# Designing a minibinder for a Solanoideae peptidase A2 domain

An aspartate in an Asp-Thr-Gly loop, the signature of aspartic proteases, marks this site on a peptidase A2 domain-containing protein from Solanoideae. The binder is a helical protein of 93 residues.

Target sequence: MVDFPREVDTPHVQLDIYSSKWDKSVQVIALMDTGAASTILNAAVIPDDKWISHFQNSSTPSKEILTTKLITKHPFVIKFFPGLQFRTKLLGSAVPGRDLIIGFDIYTKLMDRLERE

Starting binder sequence: SRIRRLLRRLGRIVRRMRRAAQDGDPEKRREVIRKLAEIAFVLAIKLMKEIAKEDDEDDEDDDDDEVLTIAAFARASPRFRIVFKLARIFMRQ

Predicted complex (target, then binder):
């Protein structure tokens, strides 16, 4: 049985997010983290007026509870590549050093879509 | 090229996922396959971006994306199908 590599290739990828086709998109570095139950955008990535108060608890594989205090007012599009994007409201939290964490909620949608294609 | 390198690396990830799927410890098997699937999905995204860049002078016009996406997906899809199948089998709520 082989573990994952010690000098881990952190599963990061550059993505674009935007609230509408006519708005300027925001380029983010996304971490794919299937151990996170929910997808979380760093609150600093978009202006404060895009957020509203929303408390949500999410479980992690380590049984820790992550509490987020914000959600976007409107759905944002997460564009992975041409032909694959998802529109969803994003939970917001202070996540120093990270722009966006793609959690299990989006991962399963991504897996289903790519398998069907 | 970058596309060929990404395809080769994706192939290695698939092989590692198949090997991990044979582990007798269900918790360790699920965790290893989850981690490998995360890497494979990132490689898939990078690959599709490289294919789109190579076929196009990188014009921001959305209208051409569907054609390029279908062709690019067809080139990469066999490996992605194996990744998705293994991940779905061994990942549960």

All structures and binding changes here come from computer predictions of the interface, and none is measured. Each design makes one edit to the parent, the best design so far.

## Glu38 to Gln

Does Glu38 to Gln improve predicted binding? No, it is a regression. In the binder's second helix, Glu38 rests against target Pro11, Met32 and Thr34 and hydrogen-bonds to Thr34, including its backbone. Glutamine removes a like charge near target Asp33, but the model cannot place this design reliably, so its contacts are unknown.

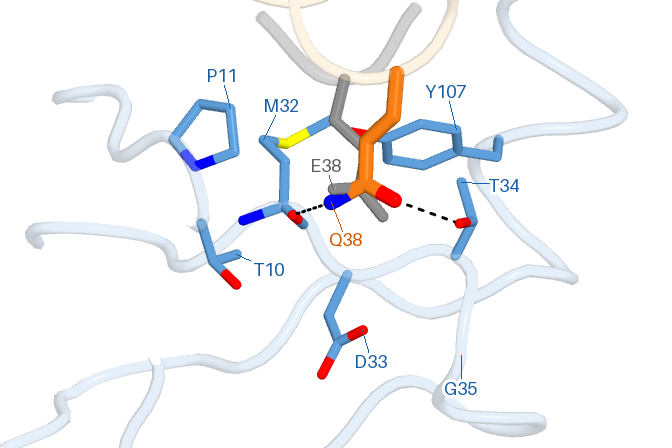
Binder Glu38 to Gln near target Pro11, Met32, Asp33 and Thr34, with the old side chain gray, the new one orange and target residues blue. Each close-up shows one of several predicted models, with close polar atoms joined by dashes; the text goes by what most predictions agree on, which may be fewer bonds.

## Thr69 to Leu

Does Thr69 to Leu give better predicted affinity than the parent has? No, about equal affinity. Thr69, in the binder's third helix, only grazes target Gly83, so there may be little to lose. The leucine design's pose is uncertain, and threonine stays.

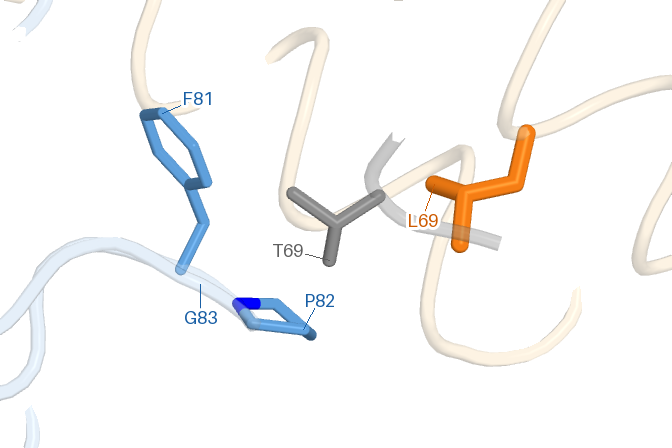
Binder Thr69 to Leu, laid onto the parent's pose, near target Phe81, Pro82 and Gly83.

## Phe41 to Met

How does Phe41 to Met change affinity? It is predicted to raise it greatly. Phe41, in the second helix, sits against target Met32, Tyr107 and Leu110. Methionine keeps these partners and also reaches target Met111 and Leu114. The binder shifts, and its Ala37 gains a backbone hydrogen bond to target Tyr107. A flexible chain probably fits this hydrophobic patch better than a rigid ring. This design becomes the parent.

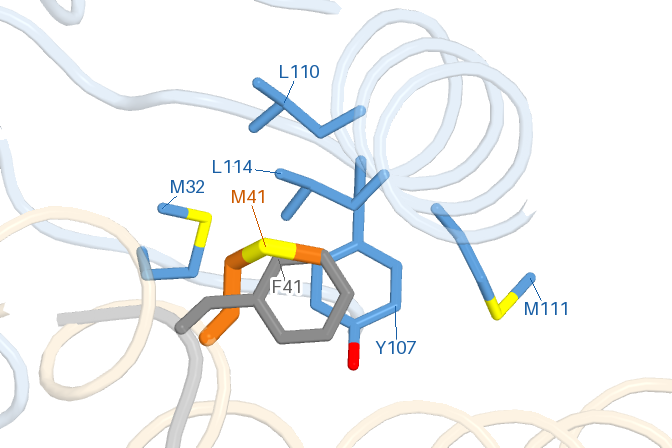
Binder Phe41 to Met among target Met32, Tyr107, Leu110, Met111 and Leu114.

## Met91 to Ala

Does Met91 to Ala raise, lower or preserve binding? It lowers it in the model. Late in the third helix, Met91 touches target Thr34 and Phe104, while alanine keeps only Phe104. Binder Met48 picks up target Leu114, which apparently does not make up for the lost reach to the Thr34 loop.

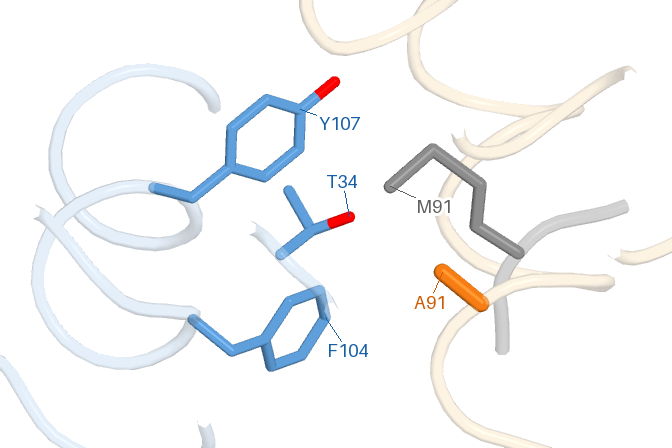
Binder Met91 to Ala near target Thr34, Phe104 and Tyr107.

## Lys49 to Ile

Would Lys49 to Ile impair recognition of the target? Yes, it is expected to. Lys49, in the second helix, hydrogen-bonds to the backbone of target Gln14 on a strand. Isoleucine leans on target Phe81 instead, but its side chain cannot donate a hydrogen bond. The polar link seems the more valuable contact.

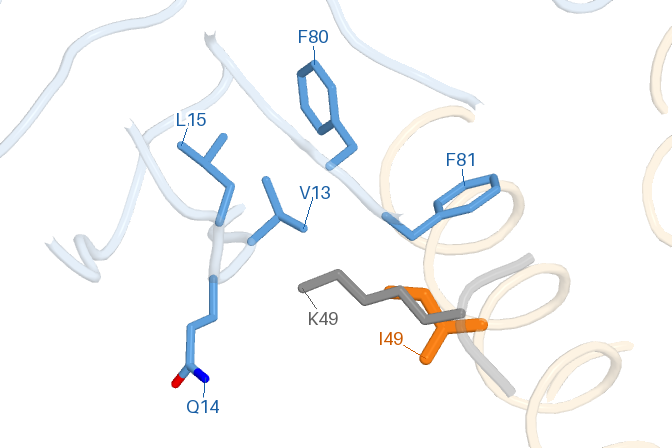
Binder Lys49 to Ile near target Gln14 and Phe81.

## Ala37 to Glu

Is Ala37 to Glu an improvement in computed binding? No, a regression. Ala37, in the second helix, makes a backbone hydrogen bond to target Tyr107, a residue that glutamate merely brushes. The pose moves, and despite new contacts elsewhere, binder Arg34 leaves target Thr34 and binder Phe84 leaves target Met111 and Leu114. A small side chain probably lets the helix sit close.

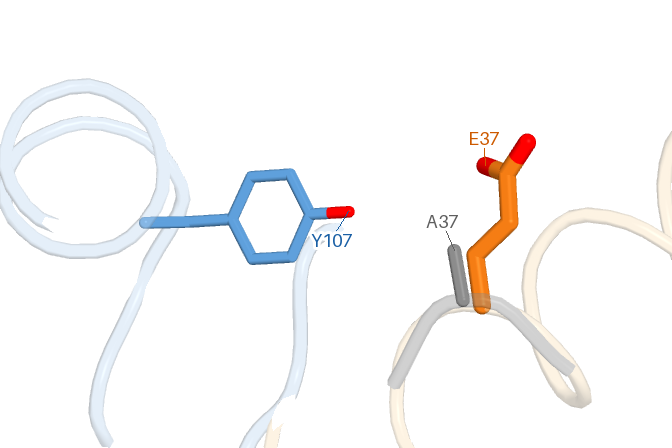
Binder Ala37 to Glu beside target Tyr107.

## Glu38 to Val

Does Glu38 to Val offer better affinity than the parent? No, the prediction is poorer affinity. Valine still touches target Pro11, Met32 and Thr34, but gives up glutamate's hydrogen bonds to Thr34. As the binder shifts, its Arg34 loses target Thr34 and its Val42 loses target His12. Nonpolar contact alone seems insufficient at this loop, even with the like charge near target Asp33 gone.

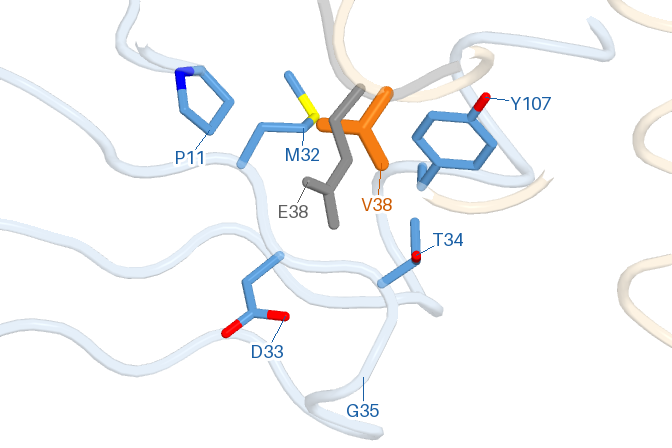
Binder Glu38 to Val near target Pro11, Met32, Asp33 and Thr34.

## Arg88 to Met

What does Arg88 to Met do to affinity? It is predicted to lower it sharply. From the third helix, Arg88 lies against target Met111 and forms salt bridges with target Asp112 and Glu115. Methionine touches target Tyr107 and Met111 but has no charge to pair with the acids, a likely cause of the drop. The pose also shifts, and binder Met41 loses target Met111 and Leu114.

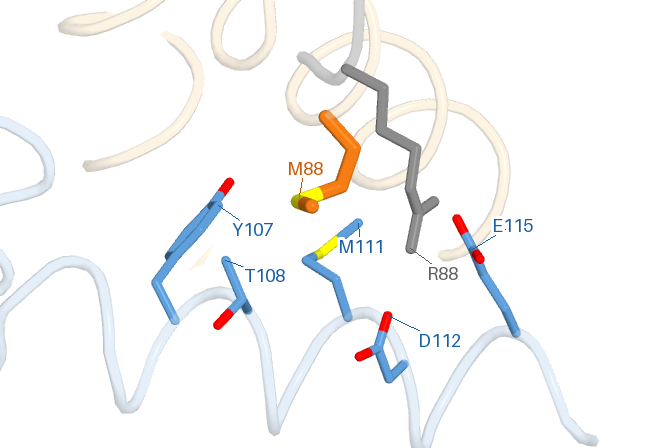
Binder Arg88 to Met near target Tyr107, Met111, Asp112 and Glu115.

## Ile45 to Val

Is binding raised, lowered or preserved by Ile45 to Val? Computed binding falls steeply. Ile45, in the second helix, rests on target Phe80. Valine is one carbon shorter and may leave a gap there, though this is a guess because the design has no dependable pose.

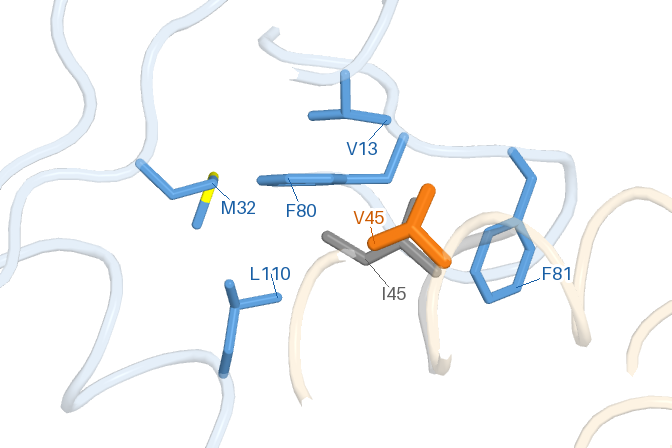
Binder Ile45 to Val near target Val13, Phe80 and Phe81.

## Arg88 to Phe

Would recognition suffer with Arg88 to Phe? Yes, severely, according to the model. The ring meets target Phe104 and Met111, but the salt bridges to target Asp112 and Glu115 disappear. The binder moves, and its Met41 again loses target Met111 and Leu114. Aromatic packing appears to be a poor trade for the positive charge.

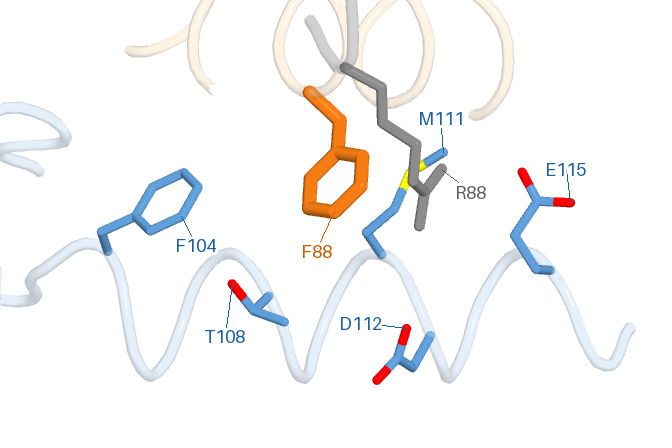
Binder Arg88 to Phe near target Phe104, Met111, Asp112 and Glu115.

## Arg88 to Ile

Does Arg88 to Ile improve modelled binding? No, it is a large regression. The pose is too uncertain to show new contacts. Like methionine and phenylalanine, isoleucine cannot form salt bridges with target Asp112 and Glu115, and that shared lack is the simplest explanation.

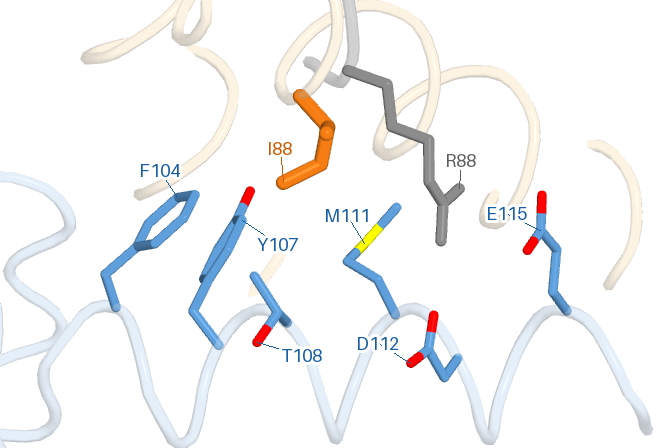
Binder Arg88 to Ile near target Met111, Asp112 and Glu115.

## Met41 to Leu

Does Met41 to Leu beat the parent's predicted affinity? No, affinity is far poorer. Leucine keeps target Met32, Tyr107 and Leu110 but misses Met111 and Leu114, just as phenylalanine does. The pose shifts, and binder Ala37 loses its hydrogen bond to target Tyr107. Hydrophobicity is apparently not enough without methionine's slender, unbranched shape.

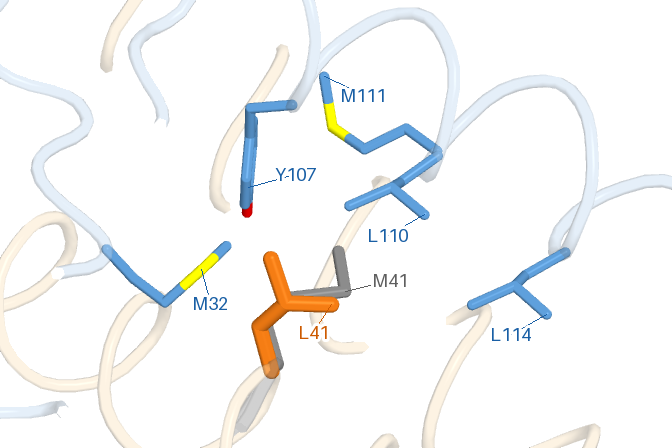
Binder Met41 to Leu among target Met32, Tyr107, Leu110, Met111 and Leu114.

## Arg92 to Phe

How does Arg92 to Phe affect affinity? It is expected to raise it. Near the end of the third helix, Arg92 has no lasting contact with the target. Phenylalanine settles against target Phe104, Thr108 and Met111, and binder Ile39 gains contact with target Asp9. The ring probably helps by covering a largely nonpolar helix face without sacrificing a salt bridge to the target. This design becomes the parent, carrying Met41 and Phe92.

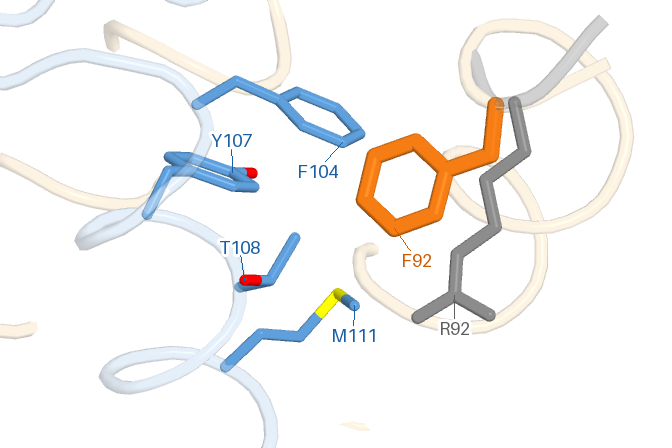
Binder Arg92 to Phe near target Phe104, Thr108 and Met111.

## Lys46 to Glu

Does Lys46 to Glu raise, lower or preserve binding? It preserves it in the prediction. Lys46, in the second helix, skims target His12 and Val13, and glutamate skims Val13 and Gln14. Contacts this faint may explain why reversing the charge matters little. Lysine stays.

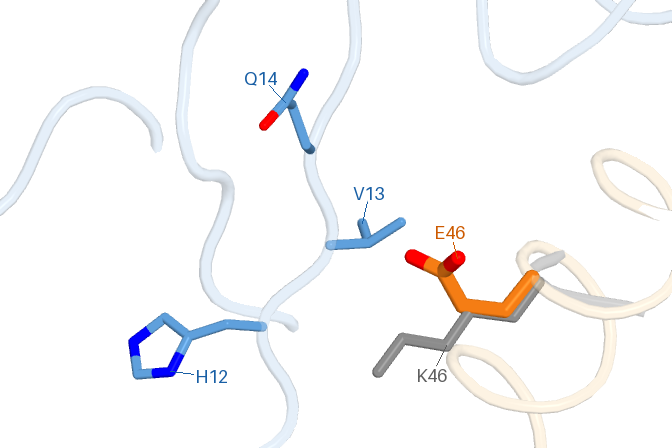
Binder Lys46 to Glu near target His12, Val13 and Gln14.

## Lys35 to His

Would Lys35 to His impair recognition? No, predicted recognition stays steady. Lys35, in the second helix, has no consistent target partner. Histidine comes just within reach of target Asp9, Thr10 and Pro11, probably too lightly to matter, and the edit is not kept.

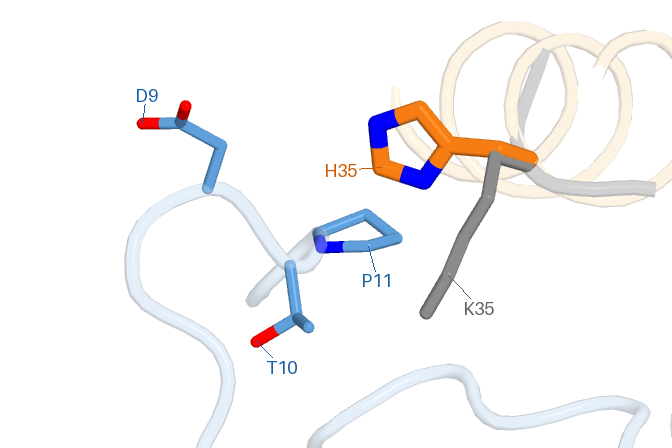
Binder Lys35 to His near target Asp9, Thr10 and Pro11.

## Met91 to Leu

Is Met91 to Leu an improvement in predicted binding? No, a large regression. In this parent Met91 touches target Thr34, whereas leucine holds no stable target contact. Binder Ala37 also loses its hydrogen bond to target Tyr107. As with alanine, the replacement misses Thr34, suggesting that methionine's reach matters.

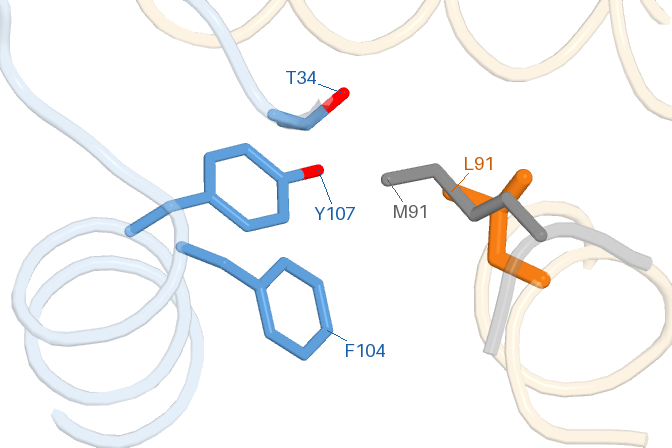
Binder Met91 to Leu near target Thr34, Phe104 and Tyr107.

## Glu38 to Asn

Does Glu38 to Asn give better affinity than the parent has? No, computed affinity is much poorer. Asparagine still hydrogen-bonds to target Thr34 and adds a bond to the backbone of target Met32, although it stops packing against either. The binder shifts, losing the Ala37 bond to target Tyr107 and its Met41 contact with target Met111. Hydrogen bonds alone are thus no guarantee. Taken with glutamine and valine, this suggests the position needs glutamate's length and carboxylate together.

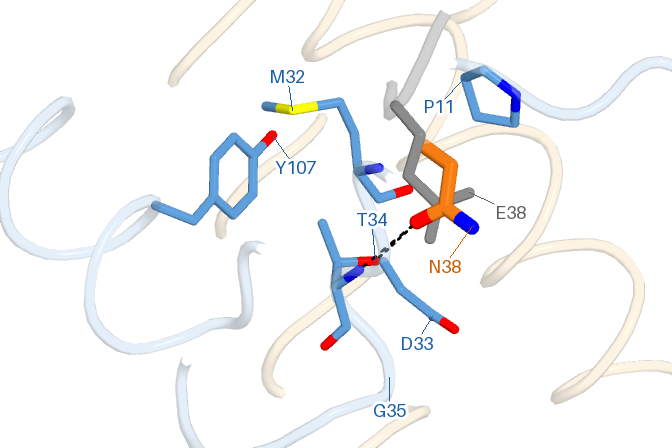
Binder Glu38 to Asn near target Pro11, Met32, Asp33 and Thr34.

## Phe80 to Leu

How does changing the binder's Phe80 to Leu alter affinity? It is predicted to leave it about unchanged. Neither side chain makes sustained contact with the target from this spot in the third helix, which fits the neutral result. The parent is retained.

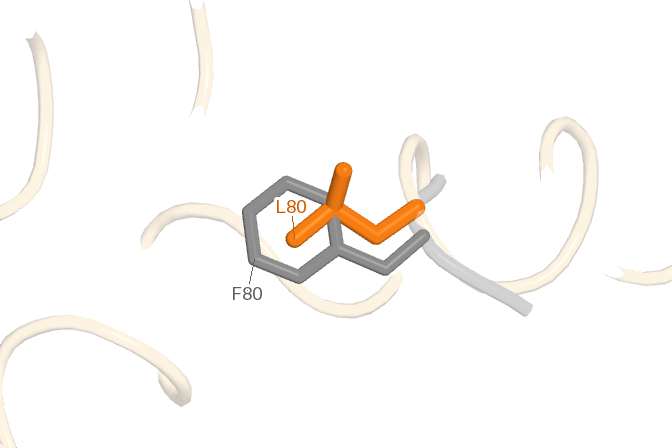
Binder Phe80 to Leu, with no target residue close enough to be drawn.

## What does this target want from a binder?

The best design overall carries Phe41 to Met and Arg92 to Phe. It is predicted to bind far better than the starting binder, with a confidently modelled interface.

Final binder sequence: SRIRRLLRRLGRIVRRMRRAAQDGDPEKRREVIRKLAEIAMVLAIKLMKEIAKEDDEDDEDDDDDEVLTIAAFARASPRFRIVFKLARIFMFQ

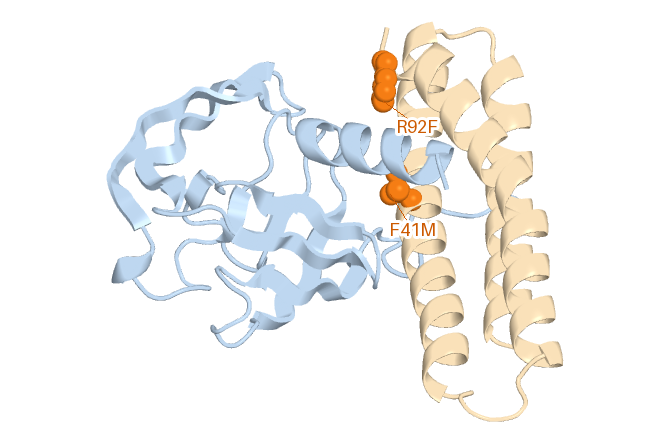
The whole final complex, with the target pale blue, the binder pale orange and the side chains that differ from the start as orange spheres.

The predictions favor nonpolar side chains of specific shapes over the target's hydrophobic surface. On the binder, that means flexible Met41 reaching from target Met32 to Met111 and Leu114, Ile45 on target Phe80, long Met91 at target Thr34, and aromatic Phe92 against target Phe104, Thr108 and Met111.

They also favor polar anchors: binder Glu38 bonded to target Thr34 despite the nearby Asp33, binder Lys49 bonded to the backbone of target Gln14, and binder Arg88 paired with target Asp112 and Glu115. Small Ala37 suits the close approach to target Tyr107.

The edits tried at binder positions 35, 46, 69 and 80 make little predicted difference. The changes to avoid, by these predictions, are trading polar anchors for hydrophobic residues, putting an amide at 38, crowding 37 with glutamate, and using shorter or branched replacements at 41, 45 or 91, even when the swap looks conservative.